# Side-chain swaps in a minibinder against a DOMON-like domain-containing protein

Target, a DOMON-like domain-containing protein: MASYELSAFDRFHAVSVVGAIEQQAPHTLNVGFWIRDPNQLIVWPQEVAAHPRQDFLWEETCFEIFVGVHDEDYYREINLSPSQAWQSYQFEEYRYPESMPPLAAYDIELNHLKRTHYGLNVSLDLGQFMQQHRLKWANLYLGLTAVLKTKEGMQYYAMQHSGKSADFHNKRDWLHQF

Starting binder: KEMSSDIAFAVRVVRSIKKNSSVESRGGDSNETRKTILEIMLLYIDDLDEDEKKLFYDLLKEEEE

This is the structural model for those sequences.
Amino acid sequence: MASYELSAFDRFHAVSVVGAIEQQAPHTLNVGFWIRDPNQLIVWPQEVAAHPRQDFLWEETCFEIFVGVHDEDYYREINLSPSQAWQSYQFEEYRYPESMPPLAAYDIELNHLKRTHYGLNVSLDLGQFMQQHRLKWANLYLGLTAVLKTKEGMQYYAMQHSGKSADFHNKRDWLHQF
Amino acid sequence: KEMSSDIAFAVRVVRSIKKNSSVESRGGDSNETRKTILEIMLLYIDDLDEDEKKLFYDLLKEEEE
């Protein structure tokens, strides 16, 4: 298990975000996001029944997991809404294909997704993705990000911001190794 | 049941932060970041209701033994 403080691109410090990552054999990924928002700046989307797949979750407060593969260009993006909606996208390389919405992936399954009063807890099954590509945990690396819709505007949180703009698809910023 | 699962996960996070103060290879971790994460977790714990707090501390104590 490892924990990371996420930081806003724009030097916004009014909200603190922590992500924790736990692998569980054989293919389960557990992630928790913890939020400290003492001034109640975050706008939370309304909770929906069940866990529907929805596109464009990043237009509201949304937590994201990027699953990269060492020495390969392809990756997965998982979007997780406090509303309980979610989506998984597949990319062959940096932001490709360029379709909007991105191409959905069906090789990552949601075990559970829960809005907590401190943030969001998720459990993902990576089994189909890892088995189809003959991957072990050591082949993977992980990025954690968040889009926070605040009363003062949108803020983009990540483990690291190496680029000149907020860009969650920069693989150099996906810092977690297994 | 779901609340219990969430509290158990929070317990594991707190233990990991305390235990890993001398352990390498946790990308991006530093002493300052570790301190910040622990402070956020403690504030979260203080905001739990009394039943949730009791469960958290009971689970934390069980693993210390």

All structures and binding changes here are computational predictions, not laboratory measurements.

## Trial 1

The binder swaps are I37W, L48H and E52Y. I37 rests against target S3, Y4 and V18, while L48 and E52 graze target H117. For predicted binding, the combination is detrimental, so the starting design remains the running best.

W37 meets target V18 and W34, but binder I40 and Y44 lose contact with those residues, respectively. The bulky indole may crowd its neighbours, although its effect is not isolated.

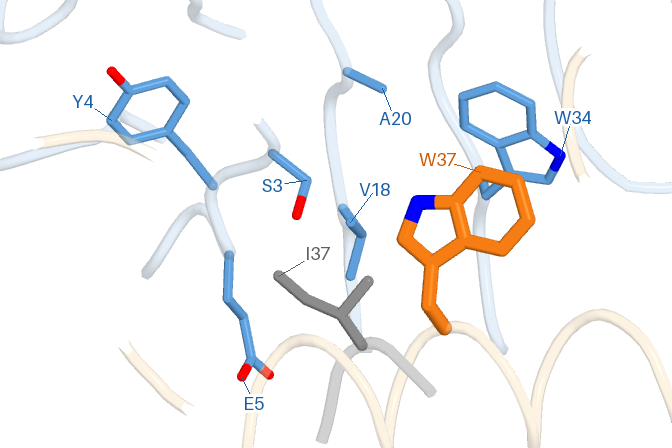
I37W near target S3, Y4, V18 and W34, with the old side chain gray, the new orange and target residues blue. In every panel, a dashed line is a polar contact in that particular model; a bond that most other predictions lack is treated as absent in the text.

## Trial 2

S16R replaces a serine hydrogen-bonded to the backbone of target M1, and I37G removes the side chain covering target S3, Y4 and V18. Should both be made, recognition is predicted to deteriorate sharply.

No reliable pose emerges. Glycine may cost both packing and helix stability.

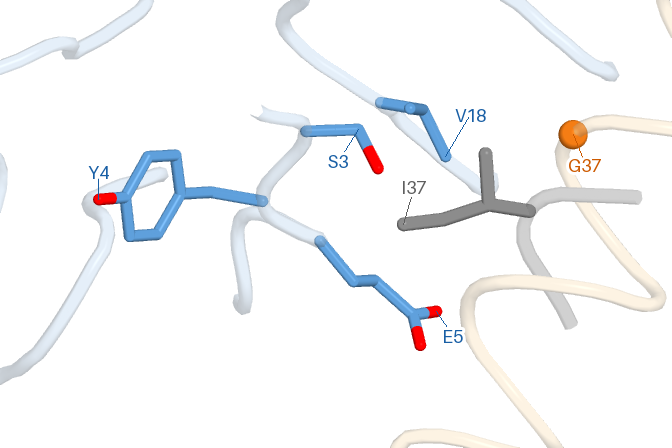
I37G beside target S3, Y4, E5 and V18.

## Trial 3

M3E alters a residue that brushes target K114, and R12Y replaces the salt-bridge partner of target E22. Computed against the running best, the outcome is negative.

The binder shifts, with E3 reaching target H117 and Y12 touching target M1 and E22. Tyrosine hydrogen-bonds to that glutamate, perhaps a poor substitute for a charge pair.

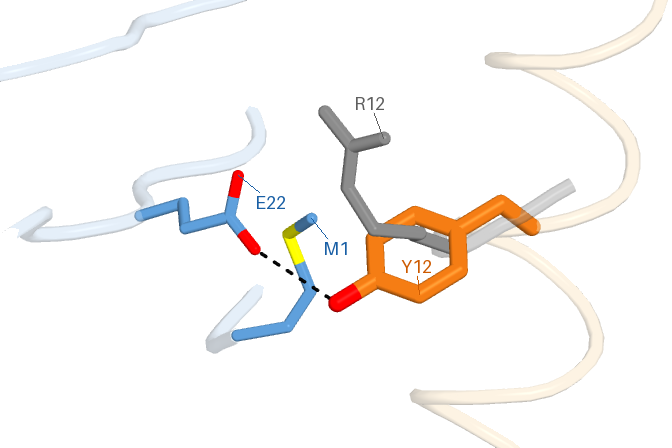
R12Y beside target M1 and E22.

## Trial 4

I40V shortens a side chain lying against target S16, V18 and R36. The call here is that predicted binding is up, and this becomes the running best.

V40 contacts target V18, W34 and R36, and binder D47 reaches target H117. The smaller hydrophobic group probably lets the second helix sit better on the target's strands.

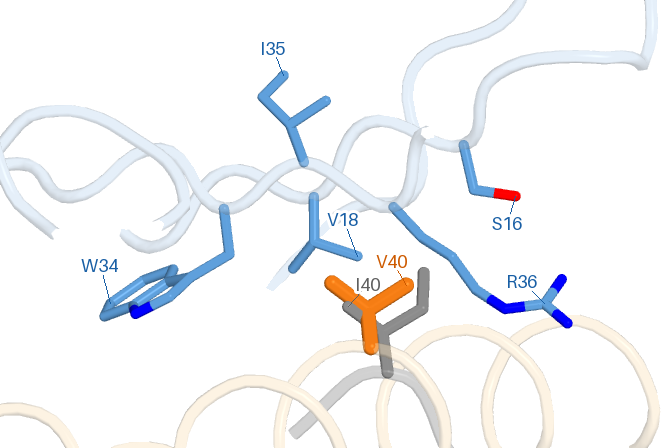
I40V among target S16, V18, W34, I35 and R36.

## Trial 5

D6E, S16K and Y44F come together. D6 forms a salt bridge with target K114 and a hydrogen bond with target N121; S16 bonds to target M1, and Y44 leans on target W34. With these applied, modelled binding is reduced.

E6 turns toward target T116 and H117, K16 touches target M1 without the hydrogen bond, and F44 moves to target H117 and Y118. The new contacts apparently fail to repay those lost.

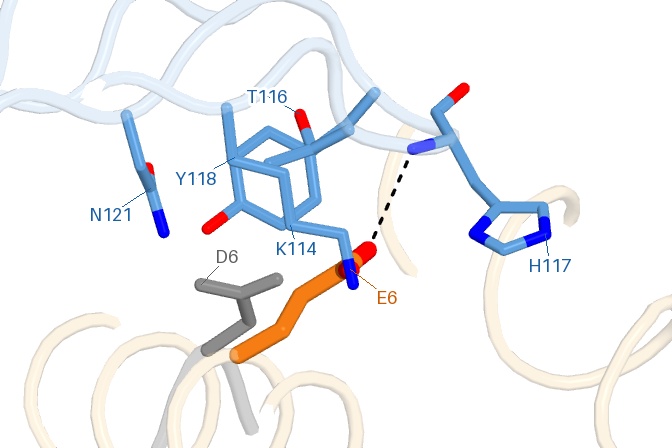
D6E near target K114, T116, H117 and N121.

## Trial 6

I37K changes the residue over target S3, Y4 and V18, while D47G removes a side chain touching target H117 and hydrogen-bonded to target Y118. Introduced into the running best, they produce a predicted gain, and both are kept.

K37 preserves the packing and adds hydrogen bonds to the side chain and backbone of target S3. The G47 backbone bonds to target H117. Lysine's hydrocarbon stem and polar tip seem to suit this mixed surface, though either swap could drive the gain.

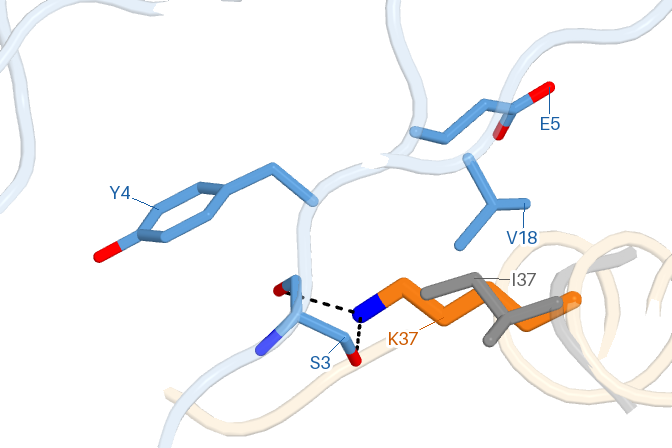
I37K beside target S3, Y4, E5 and V18.

## Trial 7

R12Q replaces the arginine paired with target E22, and K37E the lysine bonded to target S3. For predicted binding, the pair is severely detrimental.

The binder cannot be placed confidently. A lost salt bridge and a new negative charge near target E5 are both plausible causes.

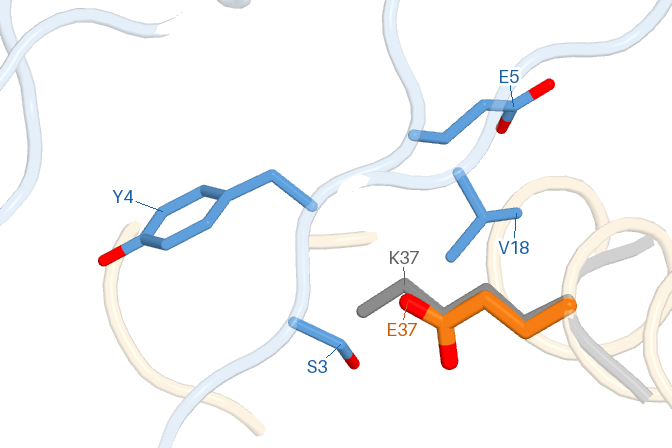
K37E, overlaid on the earlier pose, near target S3, Y4, E5 and V18.

## Trial 8

The swaps are E2L, S5K and D6L. In the running best, E2 and S5 have no lasting target contact, while D6 engages target K114 and N121. Should all three be made, recognition is expected to improve, so they are carried forward.

L2 reaches target H112, L6 nestles against target K114 and N121, and K5 stays free. Nonpolar packing may serve better here than a salt bridge, whose charges must shed water, but no swap is tested alone.

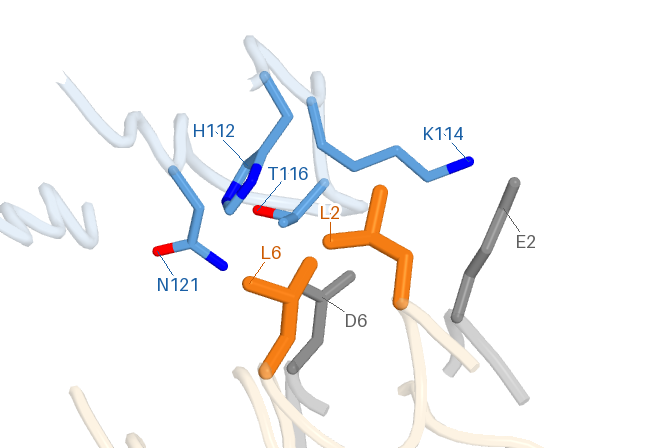
D6L and E2L near target H112, K114, T116 and N121.

## Trial 9

K18I changes a residue with no stable target partner, and L43A trims one touching target R36 and Y118. Computed against the running best, the outcome is about flat, and neither is kept.

A43 retains only target R36, while binder V40 picks up target S16 and R36, possibly compensating.

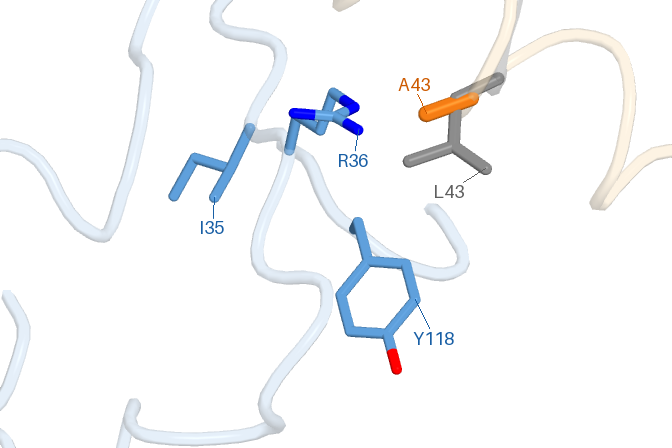
L43A beside target I35, R36 and Y118.

## Trial 10

S16R and I17T accompany L43A. S16 now only skims target M1 and A2, I17 grazes target S3, and L43 contacts target R36 and Y118. The call is that predicted binding is far down.

There is no dependable pose to interpret. Threonine, more polar than isoleucine, might weaken the binder's own helical packing.

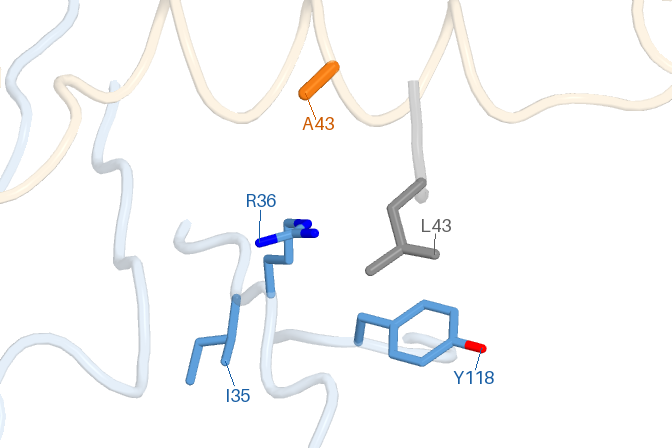
L43A, overlaid on the earlier pose, near target I35, R36 and Y118.

## Trial 11

E24Q alters a loop residue without a regular target contact, and Y44L replaces a ring resting on target W34 and T116. With both applied, modelled binding is greatly reduced.

Q24 meets target Y4 and L44 still touches target W34, but the binder shifts and its K37 loses the hydrogen bonds to target S3. The ring may help position the second helix, or the new loop contact may pull it away.

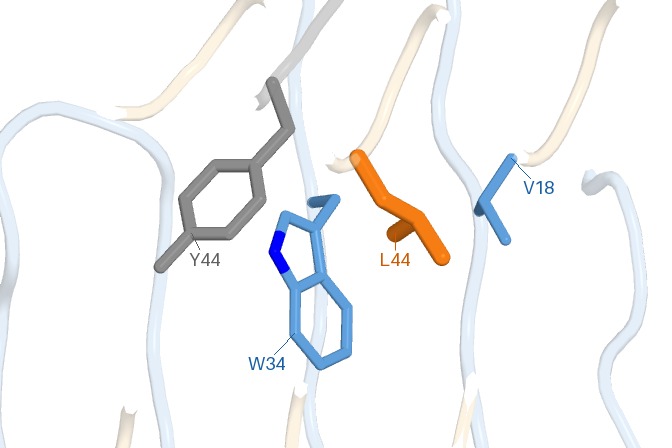
Y44L near target V18 and W34, with the old binder overlaid on the new pose.

## Trial 12

R12E reverses the charge facing target E22, and K37N shortens the residue spanning target S3, Y4 and V18. Introduced into the running best, they produce a large predicted loss.

No trustworthy pose results. E12 probably repels target E22, and asparagine may lack lysine's reach.

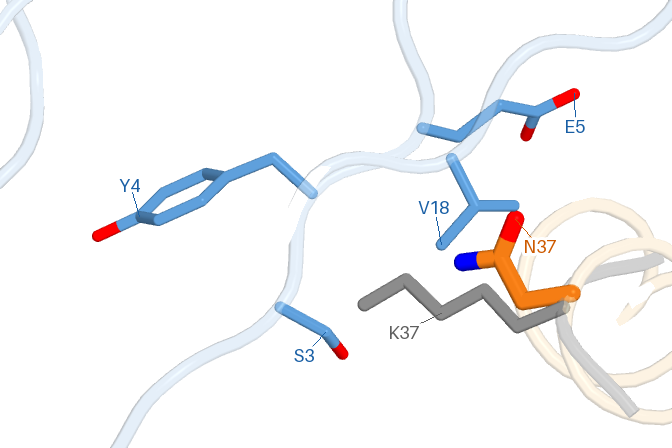
K37N, overlaid on the earlier pose, near target S3, Y4, E5 and V18.

## Trial 13

S16R enlarges the residue skimming target M1 and A2, and S22A changes a loop residue with no persistent target contact. For predicted binding, the pair is roughly neutral, and it is not retained.

R16 lies against target M1. Since arginine can be accommodated, suspicion falls more on I37G in trial 2 and I17T in trial 10, though neither is isolated.

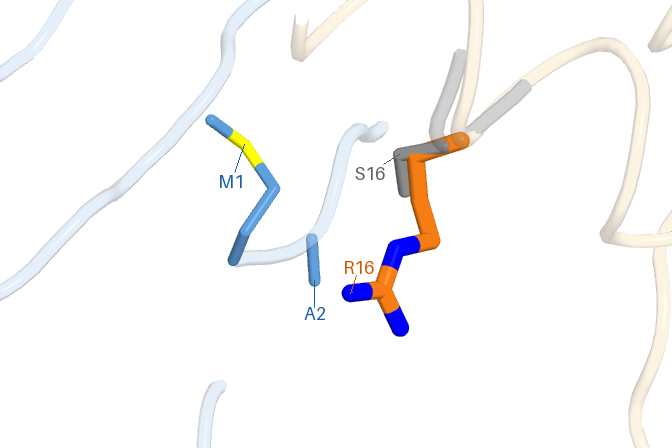
S16R beside target M1 and A2.

## Trial 14

L43A alone shortens the leucine touching target R36 and Y118. Should it be made, predicted recognition continues essentially unaltered, so leucine stays.

Again A43 keeps target R36 and binder V40 gains target S16 and R36, suggesting that leucine's bulk is dispensable.

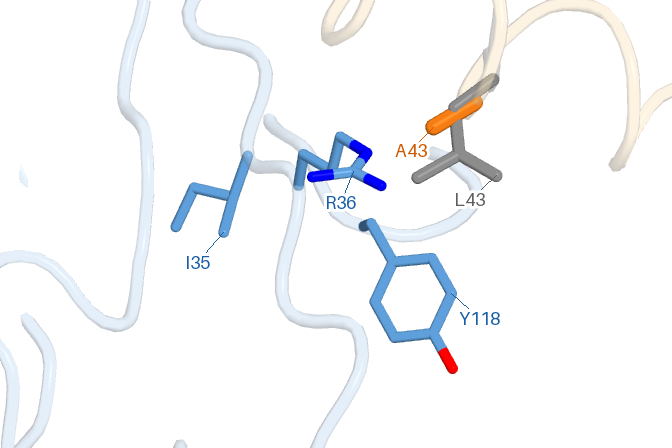
L43A near target I35, R36 and Y118.

## Trial 15

S4A changes a first-helix residue that holds no steady contact with the target. Computed against the running best, the outcome is about level, and serine stays.

A4 finds no partner either, which likely explains the indifference.

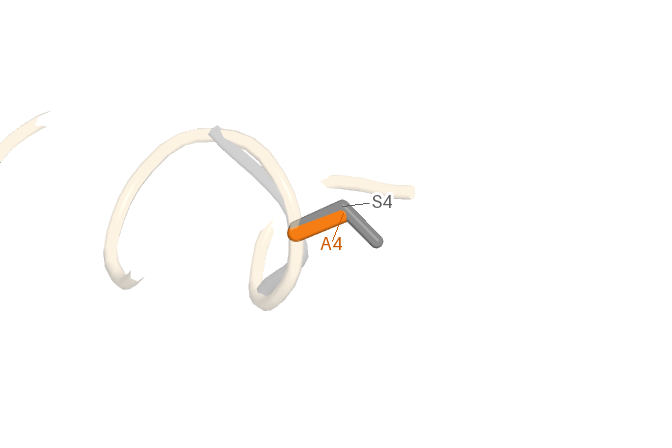
S4A, with no target residue close enough to draw.

## What the target wants

The overall best design comes from trial 8 and carries E2L, S5K, D6L, I37K, I40V and D47G. Its predicted binding is far better than the start's, with a confidently modelled interface.

Final binder: KLMSKLIAFAVRVVRSIKKNSSVESRGGDSNETRKTKLEVMLLYIDGLDEDEKKLFYDLLKEEEE

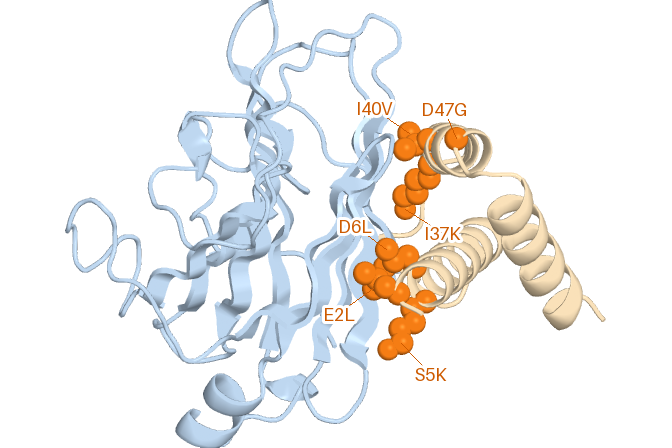
The final complex, with the target pale blue, the binder pale orange and side chains that differ from the start as orange spheres.

The predictions favor two helices with a hydrophobic centre around target W34, supplied by binder F9, V13, V40, M41 and Y44. Valine outperforms isoleucine at position 40, the only gain isolated to one swap; F9, V13 and M41 are never varied.

Around this centre, they favor arginine at binder position 12 for target E22, lysine at 37 for target S3, Y4 and V18, and leucines at 2 and 6 for target H112, K114 and N121. Binder T33 and T36 meet target E5, and position 43 accepts leucine or alanine.

The predictions argue against replacing binder R12 or Y44, making position 17 polar, or putting tryptophan, glycine, glutamate or asparagine at 37. Each of these cautions is inferred from swaps made in combination.